The target is an AtuA-like ferredoxin-fold domain-containing protein from Actinomycetota.

Target sequence: MRKPLGTIAGARSGDKGGDANLGVWVRTPEQYEWLERTLTVEKLKELLPEAAEVTRYELKNLRALNFVLHGLLGEGVASSTRFDPQAKALGEWVRSREIDIPEALL

Starting antibody Fv, numbered sequentially along each chain: VH: EVQLVESGAEVKKPGSSVKVSCMASGGTTGSINISWVRQAPGQGLEWMGGIDAKDGDTNYAQKFQGRVTITADASTSTVYMELSSLRSEDTAVYYCARELDFFLPGGYLIILDVWGQGTTVTVSS VL: QSALTQPASLSGSPGQSITISCSGSSSESGFFNIISWYQQHPGKAPKLIIYDVDTRPSGVSDRLSGSKSGTTASLTISGLQAEDEADYYCSSSESNYGLVFGGGTKLTVL

Structure prediction before any mutation:
């Protein structure tokens, strides 16, 4: 079903050093298996084309994925005009993206 | 591949200060998040503090609060750790290490994935 | 408490399995109880070998494995070899940003 990712996923983002960091997590192991398979680096780059260099870390014991967006975020995404927007804007933006979520996970 | 290179060994008198540098090379330029970890002879690892080199935000372990100052020069990809009011107990190897911080509900998971070679600081009269 | 307790030393023979424990406070919960492990050979800097309890970085031998039960994390080294002789530190993140290391375990082979 087409639903916002935030229907089942939390996200948090921020700027640590010259990189942007994005954490995405879910509540159940079944949701994590789907998340790990679905939210690839390639999928994230489709959703955020300015993310040229991205590394994904799998934190399966926390049912979380963490992405490091190398270097680009400080230059391209810094054009956002909201106060402290990189710490909040990326996480909330990712949660708002519509994606096909299996009904069993809803 | 990122490498961290620290400044050379130091011999200091009690009551003085030491400033150790940590320069990043290869792969990453500009901003790096760095922790400082020390190890006294025959002892374990002890986290001292860390810095976000882009904006200079620091966090210090309570034990070192007031004596340690960590600063960064992003133009040279170099981080500095200064420890003041040195005592003989401050004789140790001082490591810099790159922080990789994972954002999670209500906090962080911090890992140290790249380490400098260590700087020996000897405090003796 | 945020202290992490490890045995000071352990020994094993080549080919055996050895397990190093890391015990935290019973009051810890959530992701702040997620343990990383570092290996340090004599005269060298530490090296990250395990994070998120049981995840190996690229290039770390599959003879090294991690686990956790309750407030105790474990590092297991199977097929013990001479190069496994090192100091091993567990580590956890603190809730208010920071790292805690265990006291370290000196592993002797033979």
């Amino acid at each position: 079903m087409r639903k916002p990712l935030g229907t089942i996923a939390g996200a948090r983002s921020g700027d640590k050093g010259g990189d942007a960091n994005l954490g995405v997590w879910v509540r159940t192991p079944e949701q994590y298996e789907w998340l790990e398979r679905t939210l690839t680096v390639e999928k994230l780059k489709e959703l955020l084309p300015e993310a040229a260099e991205v590394t994904r870390y799998e934190l399966k014991n926390l049912r979380a994925l963490n992405f490091v967006l190398h270097g680009l975020l400080g230059e391209g995404v810094a054009s956002s005009t909201r106060f402290d927007p990189q710490a909040k804007a990326l996480g909330e933006w990712v949660r708002s993206r519509e994606i096909d979520i299996p009904e069993a996970l809803l | 591949e990122v490498q961290l290179v620290e400044s050379g060994a130091e011999v200091k008198k009690p009551g003085s200060s030491v400033k150790v540098s940590c320069m990043a090379s290869g792969g990453t330029t500009g901003s790096i998040n760095i922790s400082w970890v020390r190890q006294a002879p025959g002892q374990g690892l002890e986290w001292m503090g860390g810095i976000d080199a882009k904006d200079g935000d620091t966090n210090y372990a309570q034990k070192f609060q007031g004596r340690v100052t960590i600063t960064a020069d992003a133009s040279t990809s170099t981080v500095y750790m200064e420890l003041s009011s040195l005592r003989s107990e401050d004789t140790a190897v001082y490591y810099c290490a790159r922080e990789l911080d994972f954002f999670l509900p209500g906090g962080y998971l911090i890992i140290l994935d790249v380490w400098g070679q260590g700087t020996t600081v000897t405090v003796s009269s | 408490q945020s202290a992490l307790t490890q045995p000071a030393s352990l020994s094993g023979s080549p080919g055996q399995s050895i397990t190093i424990s890391c015990s935290g406070s019973s009051s810890e919960s959530g992701f702040f109880n997620i343990i990383s492990w570092y290996q340090q050979h004599p005269g060298k800097a530490p090296k990250l070998i395990i994070y998120d309890v049981d995840t190996r970085p690229s290039g770390v031998s599959d003879r090294l494995s991690g686990s956790k039960s309750g407030t105790t994390a474990s590092l297991t080294i199977s097929g013990l070899q001479a190069e496994d002789e090192a100091d091993y530190y567990c580590s956890s993140s603190e809730s208010n940003y920071g790292l805690v290391f265990g006291g370290g375990t000196k592993l002797t082979v033979l």

All structures and binding changes here are computed predictions, not lab measurements.

## Step 1: VH 102 and 105

Problem: Determine whether binding rises after VH F102Y and P105N.

Solution: No, predicted binding falls sharply, and no reliable pose emerges. In CDR-H3, F102 lay against target Y57, L59 and N66, and P105 against W25. Both mutations add polarity to largely hydrophobic contacts, and either could be responsible.

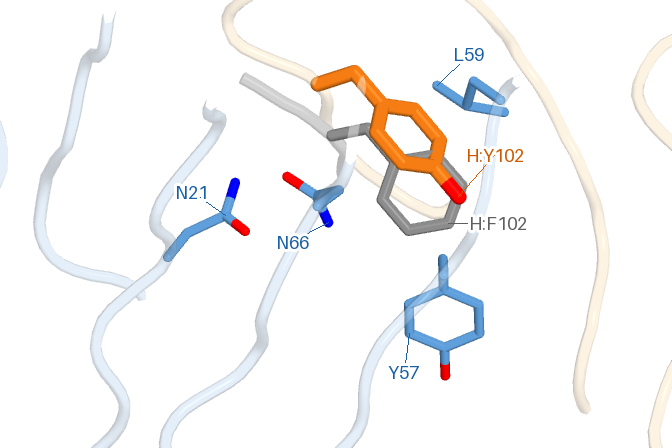
VH F102Y near target N21, Y57, L59 and N66, with the old side chain gray, the new orange and the target's residues blue. In every panel, a dashed line is a polar contact in that particular model; the text follows the consensus of the predictions, so the two can differ.

## Step 2: VH 52, 105 and 107

Problem: Is the VH D52N, P105G, G107A variant stronger or weaker than the starting design?

Solution: Much weaker in the prediction, with its placement uncertain. D52 hydrogen-bonded to target G17's backbone, and G107's backbone to R12. Losing proline's ring against W25 may also loosen CDR-H3.

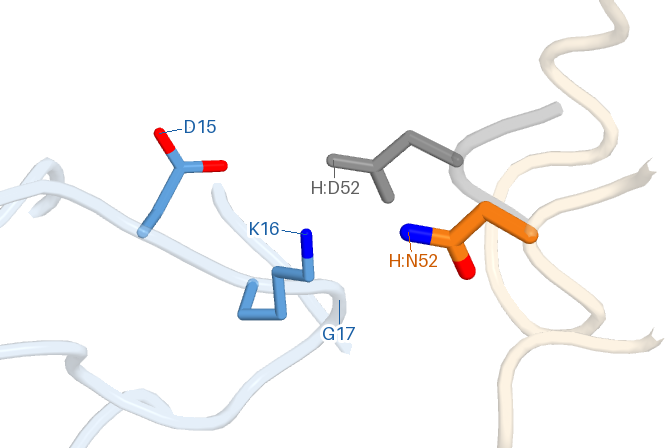
VH D52N near target D15, K16 and G17.

## Step 3: VH 102 and VL 31

Problem: If VH F102R and VL F31L were made, would binding suffer?

Solution: Yes, predicted binding would suffer badly. The model cannot settle on a pose. Arginine brings charge to the target's Y57/L59 patch, a plausible mismatch, while VL 31 gives up a ring that touched target L62.

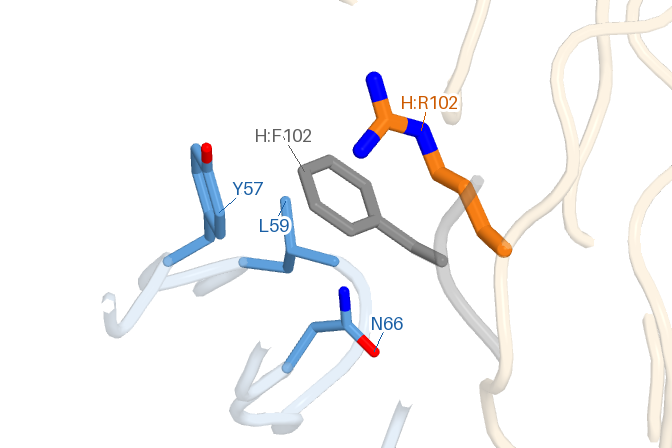
VH F102R near target Y57, L59 and N66.

## Step 4: VH 31, 100 and 103

Problem: What are VH S31F, L100I and F103Y likely to do to binding?

Solution: Likely enhance it, so all three carry forward. F31 rests on target G17, which serine only grazed, and I100 keeps the Y57 contact. Y103 preserves its predecessor's contacts with R12, S13, G14, K16 and N21, plus the backbone hydrogen bond to N66. VL V53 gains target N61 as VH L109 leaves L59. Covering exposed glycine with a ring may help, but no mutation is isolated.

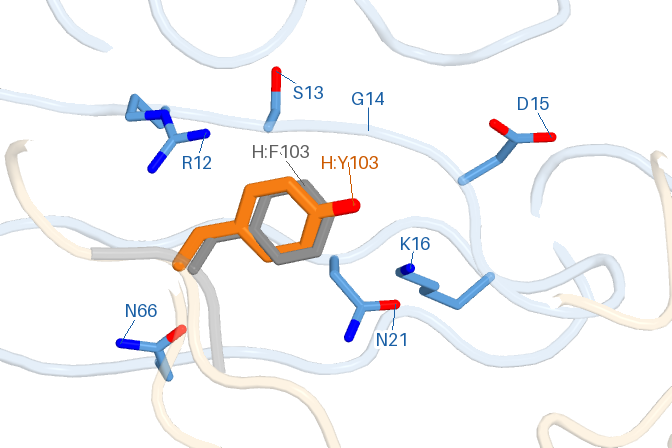
VH F103Y beside target R12 through K16, N21 and N66.

## Step 5: VH 52, VL 34 and 51

Problem: Determine whether binding rises after VH D52S with VL I34L and Y51W.

Solution: No, predicted binding stays about flat, and the mutations are dropped. The pose changes: VL 34 moves from target L62 to R12, and framework residue VL 51 from Y57 and L59 to W25 and L62. VH 52 remains marginal. The new contacts may simply offset the old.

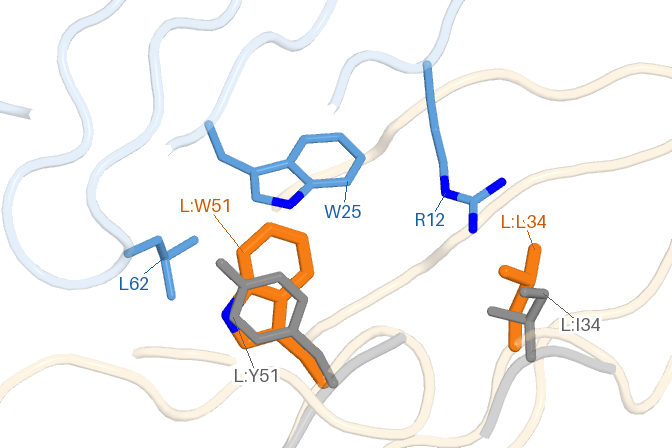
VL Y51W and I34L near target R12, W25 and L62, with the old binder laid onto the new pose.

## Step 6: VH 109, VL 53 and 54

Problem: Is the variant with VH L109N, VL V53L and VL D54Y stronger or weaker than the best design so far?

Solution: Much weaker, as modelled. None of the new residues holds a contact. V53 touched target N61, while D54 hydrogen-bonded to it and made a salt bridge with K60, which uncharged tyrosine cannot do. The pose shifts, and VH N33 and D101 lose target K16.

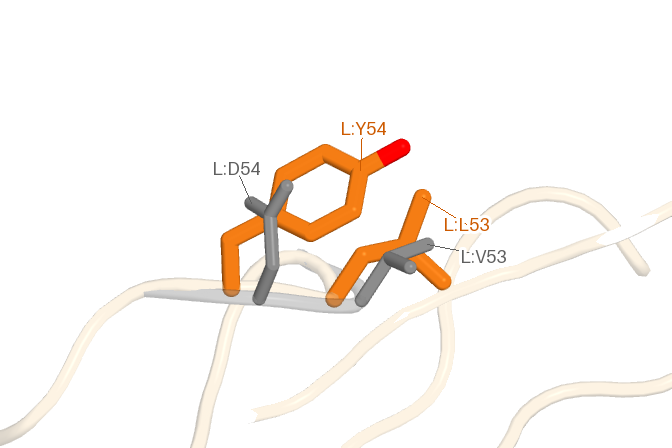
VL D54Y and V53L, with the old binder laid onto the new pose and no target residue close enough to draw.

## Step 7: VH 31 and 107

Problem: If VH F31L and G107A were made, would binding suffer?

Solution: Yes, it is expected to suffer. L31 only brushes target G17, and the backbones of VH 107 and L104 both lose their hydrogen bonds to R12. New contacts from VH L104 to target A64 and VH I111 to Y57 apparently fail to compensate.

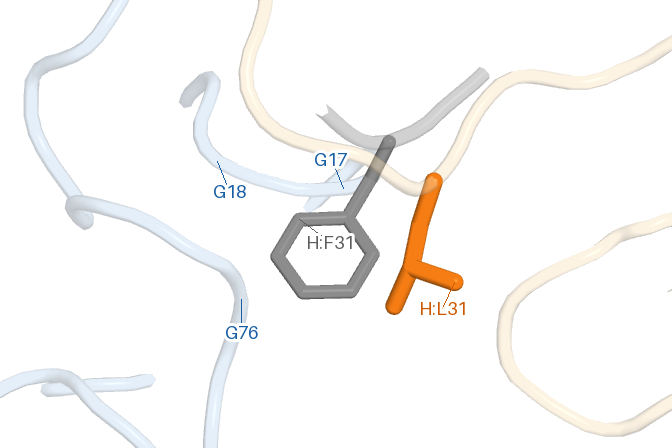
VH F31L near target G17, G18 and G76.

## Step 8: VL 52 and 54

Problem: What are VL D52L and D54E likely to do to binding?

Solution: Likely diminish it greatly, leaving no dependable pose. In CDR-L2, D52 touched target L59 and N61 and hydrogen-bonded to the backbone of K60 and N61. Leucine's side chain cannot make those bonds. E54 keeps the charge that paired with K60, but lengthens its reach.

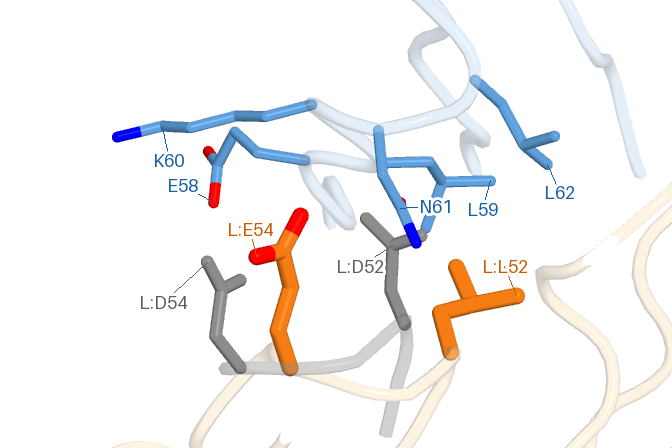
VL D52L and D54E beside target E58 through L62.

## Step 9: VH 32, 100 and 102

Problem: Determine whether binding rises after VH I32V, I100S and F102I.

Solution: No, computed binding falls steeply, and the pose is unresolved. I32 hardly reached the target, but I100 and F102 both covered target Y57. Serine and isoleucine probably leave that surface poorly filled.

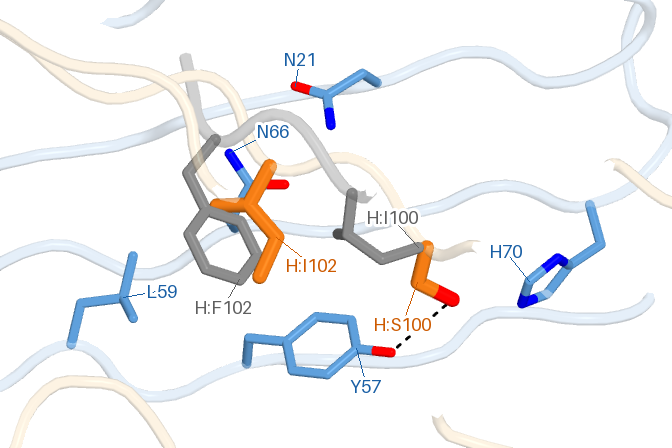
VH F102I and I100S near target N21, Y57, L59, N66 and H70.

## Step 10: VH 32 and 54

Problem: Is the VH I32Y, K54D variant stronger or weaker than the best design so far?

Solution: Stronger in the prediction, and both mutations are kept. Y32 only skims target D19, and VH T29 gains a contact with G18. Position 54 swaps a salt bridge with target D15 for a like-charge contact, normally unfavorable. The contacts do not readily explain this gain.

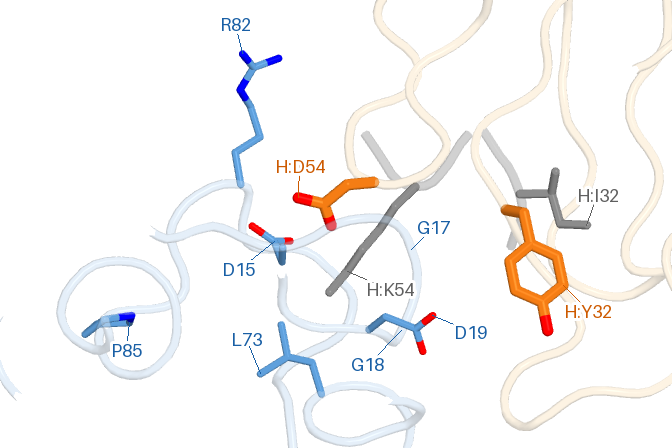
VH K54D and I32Y near target D15, G17, G18 and D19.

## Step 11: VH 31, 57 and 102

Problem: If VH F31L, D57G and F102Y were made, would binding suffer?

Solution: Yes, severely, according to the model, which finds no convincing pose. F31 was by now only grazing target G17 and G18, and D57 had no lasting contact. Suspicion falls on the hydroxyl added at 102, beside target Y57 and L59, though it is never tested alone.

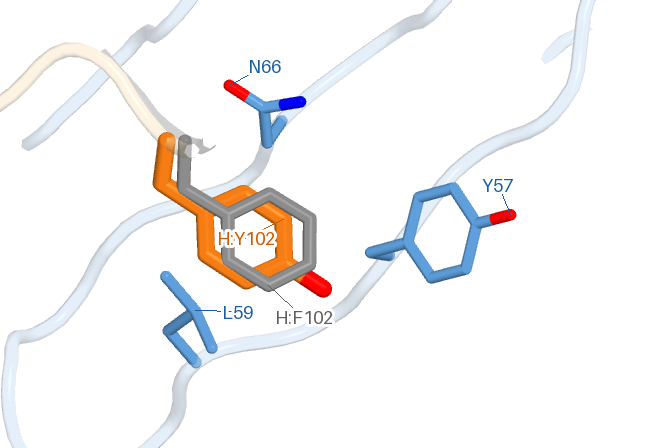
VH F102Y near target Y57, L59 and N66.

## Step 12: VH 29 and 55, VL 52

Problem: What are VH T29D, VH D55E and VL D52E likely to do to binding?

Solution: Likely diminish it greatly. E52 keeps aspartate's contacts and even extends them to target L62. However, VL D54 loses its salt bridge with K60, VH D29 leaves G18, and VH E55 brings more negative charge near D15. Richer contacts at one position do not guarantee a better design.

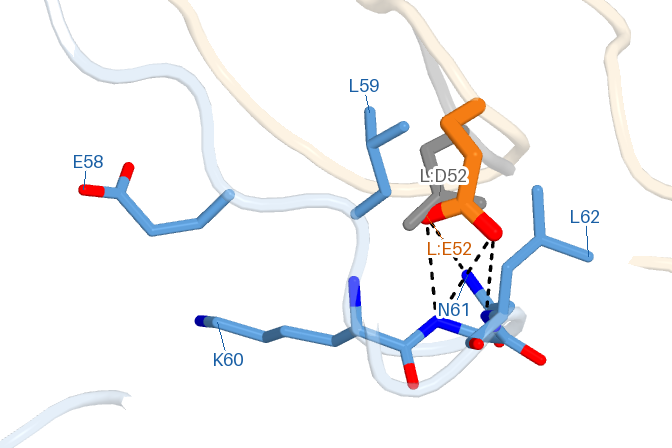
VL D52E beside target E58 through L62.

## Step 13: VH 57 and 101

Problem: Determine whether binding rises after VH D57T and D101M.

Solution: No, modelled binding stays roughly level, so neither is kept. Position 57 remains off the interface. M101 loses the salt bridge to target K16 but still lies against it and keeps the backbone hydrogen bond to N21, suggesting the charge is dispensable.

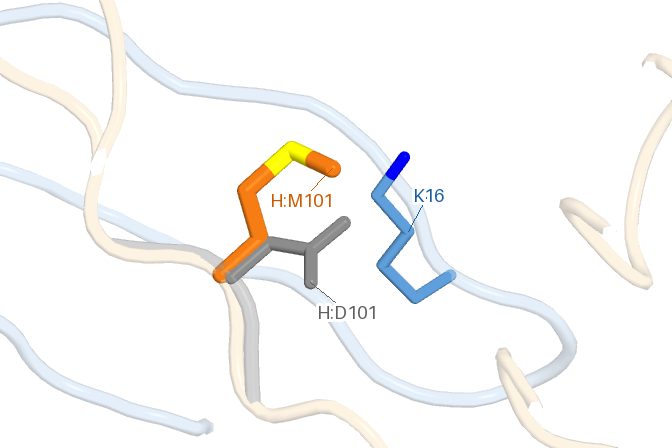
VH D101M beside target K16.

## Step 14: VH 104, VL 34 and 97

Problem: Is the variant with VH L104I, VL I34F and VL Y97E stronger or weaker than the best design so far?

Solution: Stronger, as predicted by the model, and all three carry forward. VH 104 trades target L62 and a backbone hydrogen bond to R12 for contacts with G23, L59 and A64. VH G107 also lets go of R12. F34 still covers L62, and position 97 stays out of contact. Better nonpolar packing may outweigh the lost bonds.

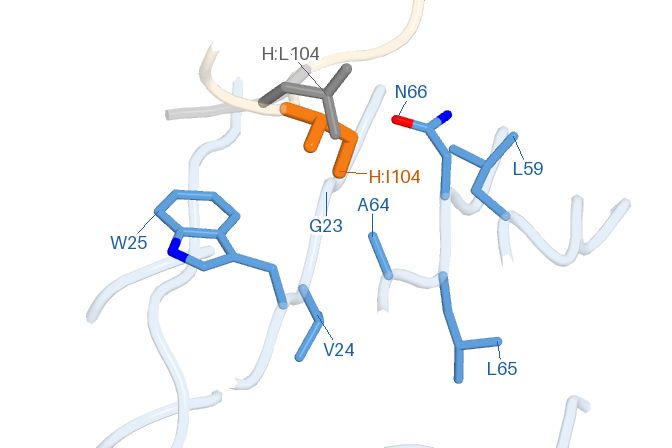
VH L104I near target G23, W25, L59 and A64.

## Step 15: VH 109 and VL 52

Problem: If VH L109K and VL D52R were made, would binding suffer?

Solution: Yes, predicted binding would drop heavily, with no trustworthy pose. L109 was only near target L62. Arginine at VL 52 is long and positive, seemingly ill suited to the K60/N61 backbone that aspartate gripped.

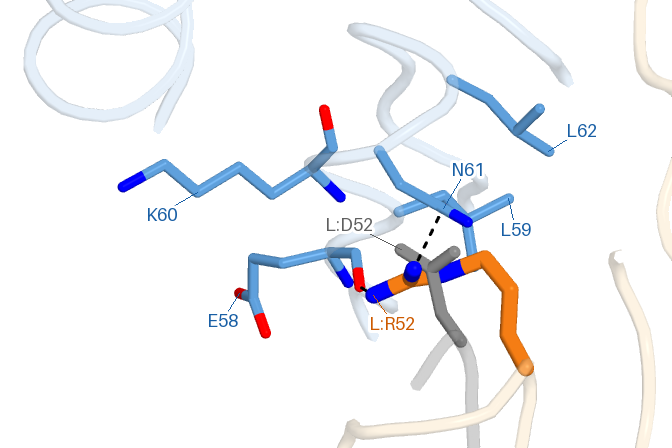
VL D52R beside target E58 through L62.

## Step 16: VH 29 and VL 52

Problem: What are VH T29Q and VL D52L likely to do to binding?

Solution: Likely diminish it greatly, and the pose is again undetermined. T29 touched target G18, and leucine removes D52's hydrogen-bonding carboxylate. Every replacement of VL D52 accompanies a large predicted loss, hinting that length and charge both matter, although other mutations always come along.

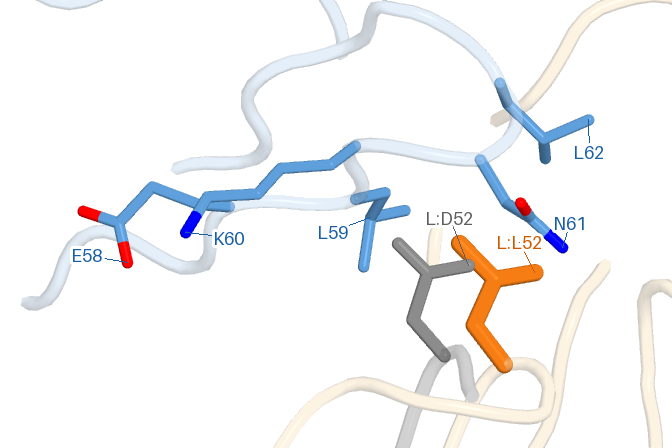
VL D52L beside target E58 through L62.

## What this target wants

The best design comes from step 14 and combines VH S31F, I32Y, K54D, L100I, F103Y and L104I with VL I34F and Y97E. It is predicted to bind far better than the start, with moderate confidence in its interface.

Final design: VH: EVQLVESGAEVKKPGSSVKVSCMASGGTTGFYNISWVRQAPGQGLEWMGGIDADDGDTNYAQKFQGRVTITADASTSTVYMELSSLRSEDTAVYYCAREIDFYIPGGYLIILDVWGQGTTVTVSS VL: QSALTQPASLSGSPGQSITISCSGSSSESGFFNFISWYQQHPGKAPKLIIYDVDTRPSGVSDRLSGSKSGTTASLTISGLQAEDEADYYCSSSESNEGLVFGGGTKLTVL

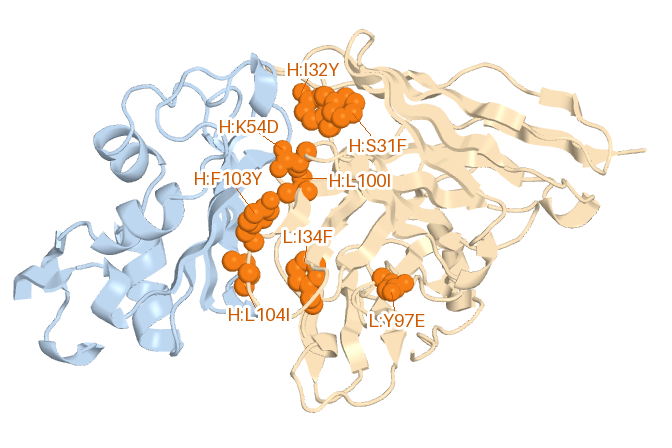
The final complex, with the target pale blue, the binder pale orange and side chains that differ from the start as orange spheres.

The predictions favor a hydrophobic CDR-H3: VH I100 and F102 over target Y57, I104 against G23, L59 and A64, and P105 on W25. An aromatic at VH 103 lies along target R12 to G14, while backbone hydrogen bonds hold N21 and N66.

They also favor a short acidic side chain at VL 52 for the target's K60/N61 backbone, with VL D54 bonding to N61 and rings at VL 34 and 51 covering L62 and Y57/L59. Salt bridges to target D15 and K16 appear optional.

The changes to avoid are replacing VH F102, VH P105 or VL D52, and shrinking VH 100 to a polar residue. Since mutations always come in groups, these preferences remain inferences.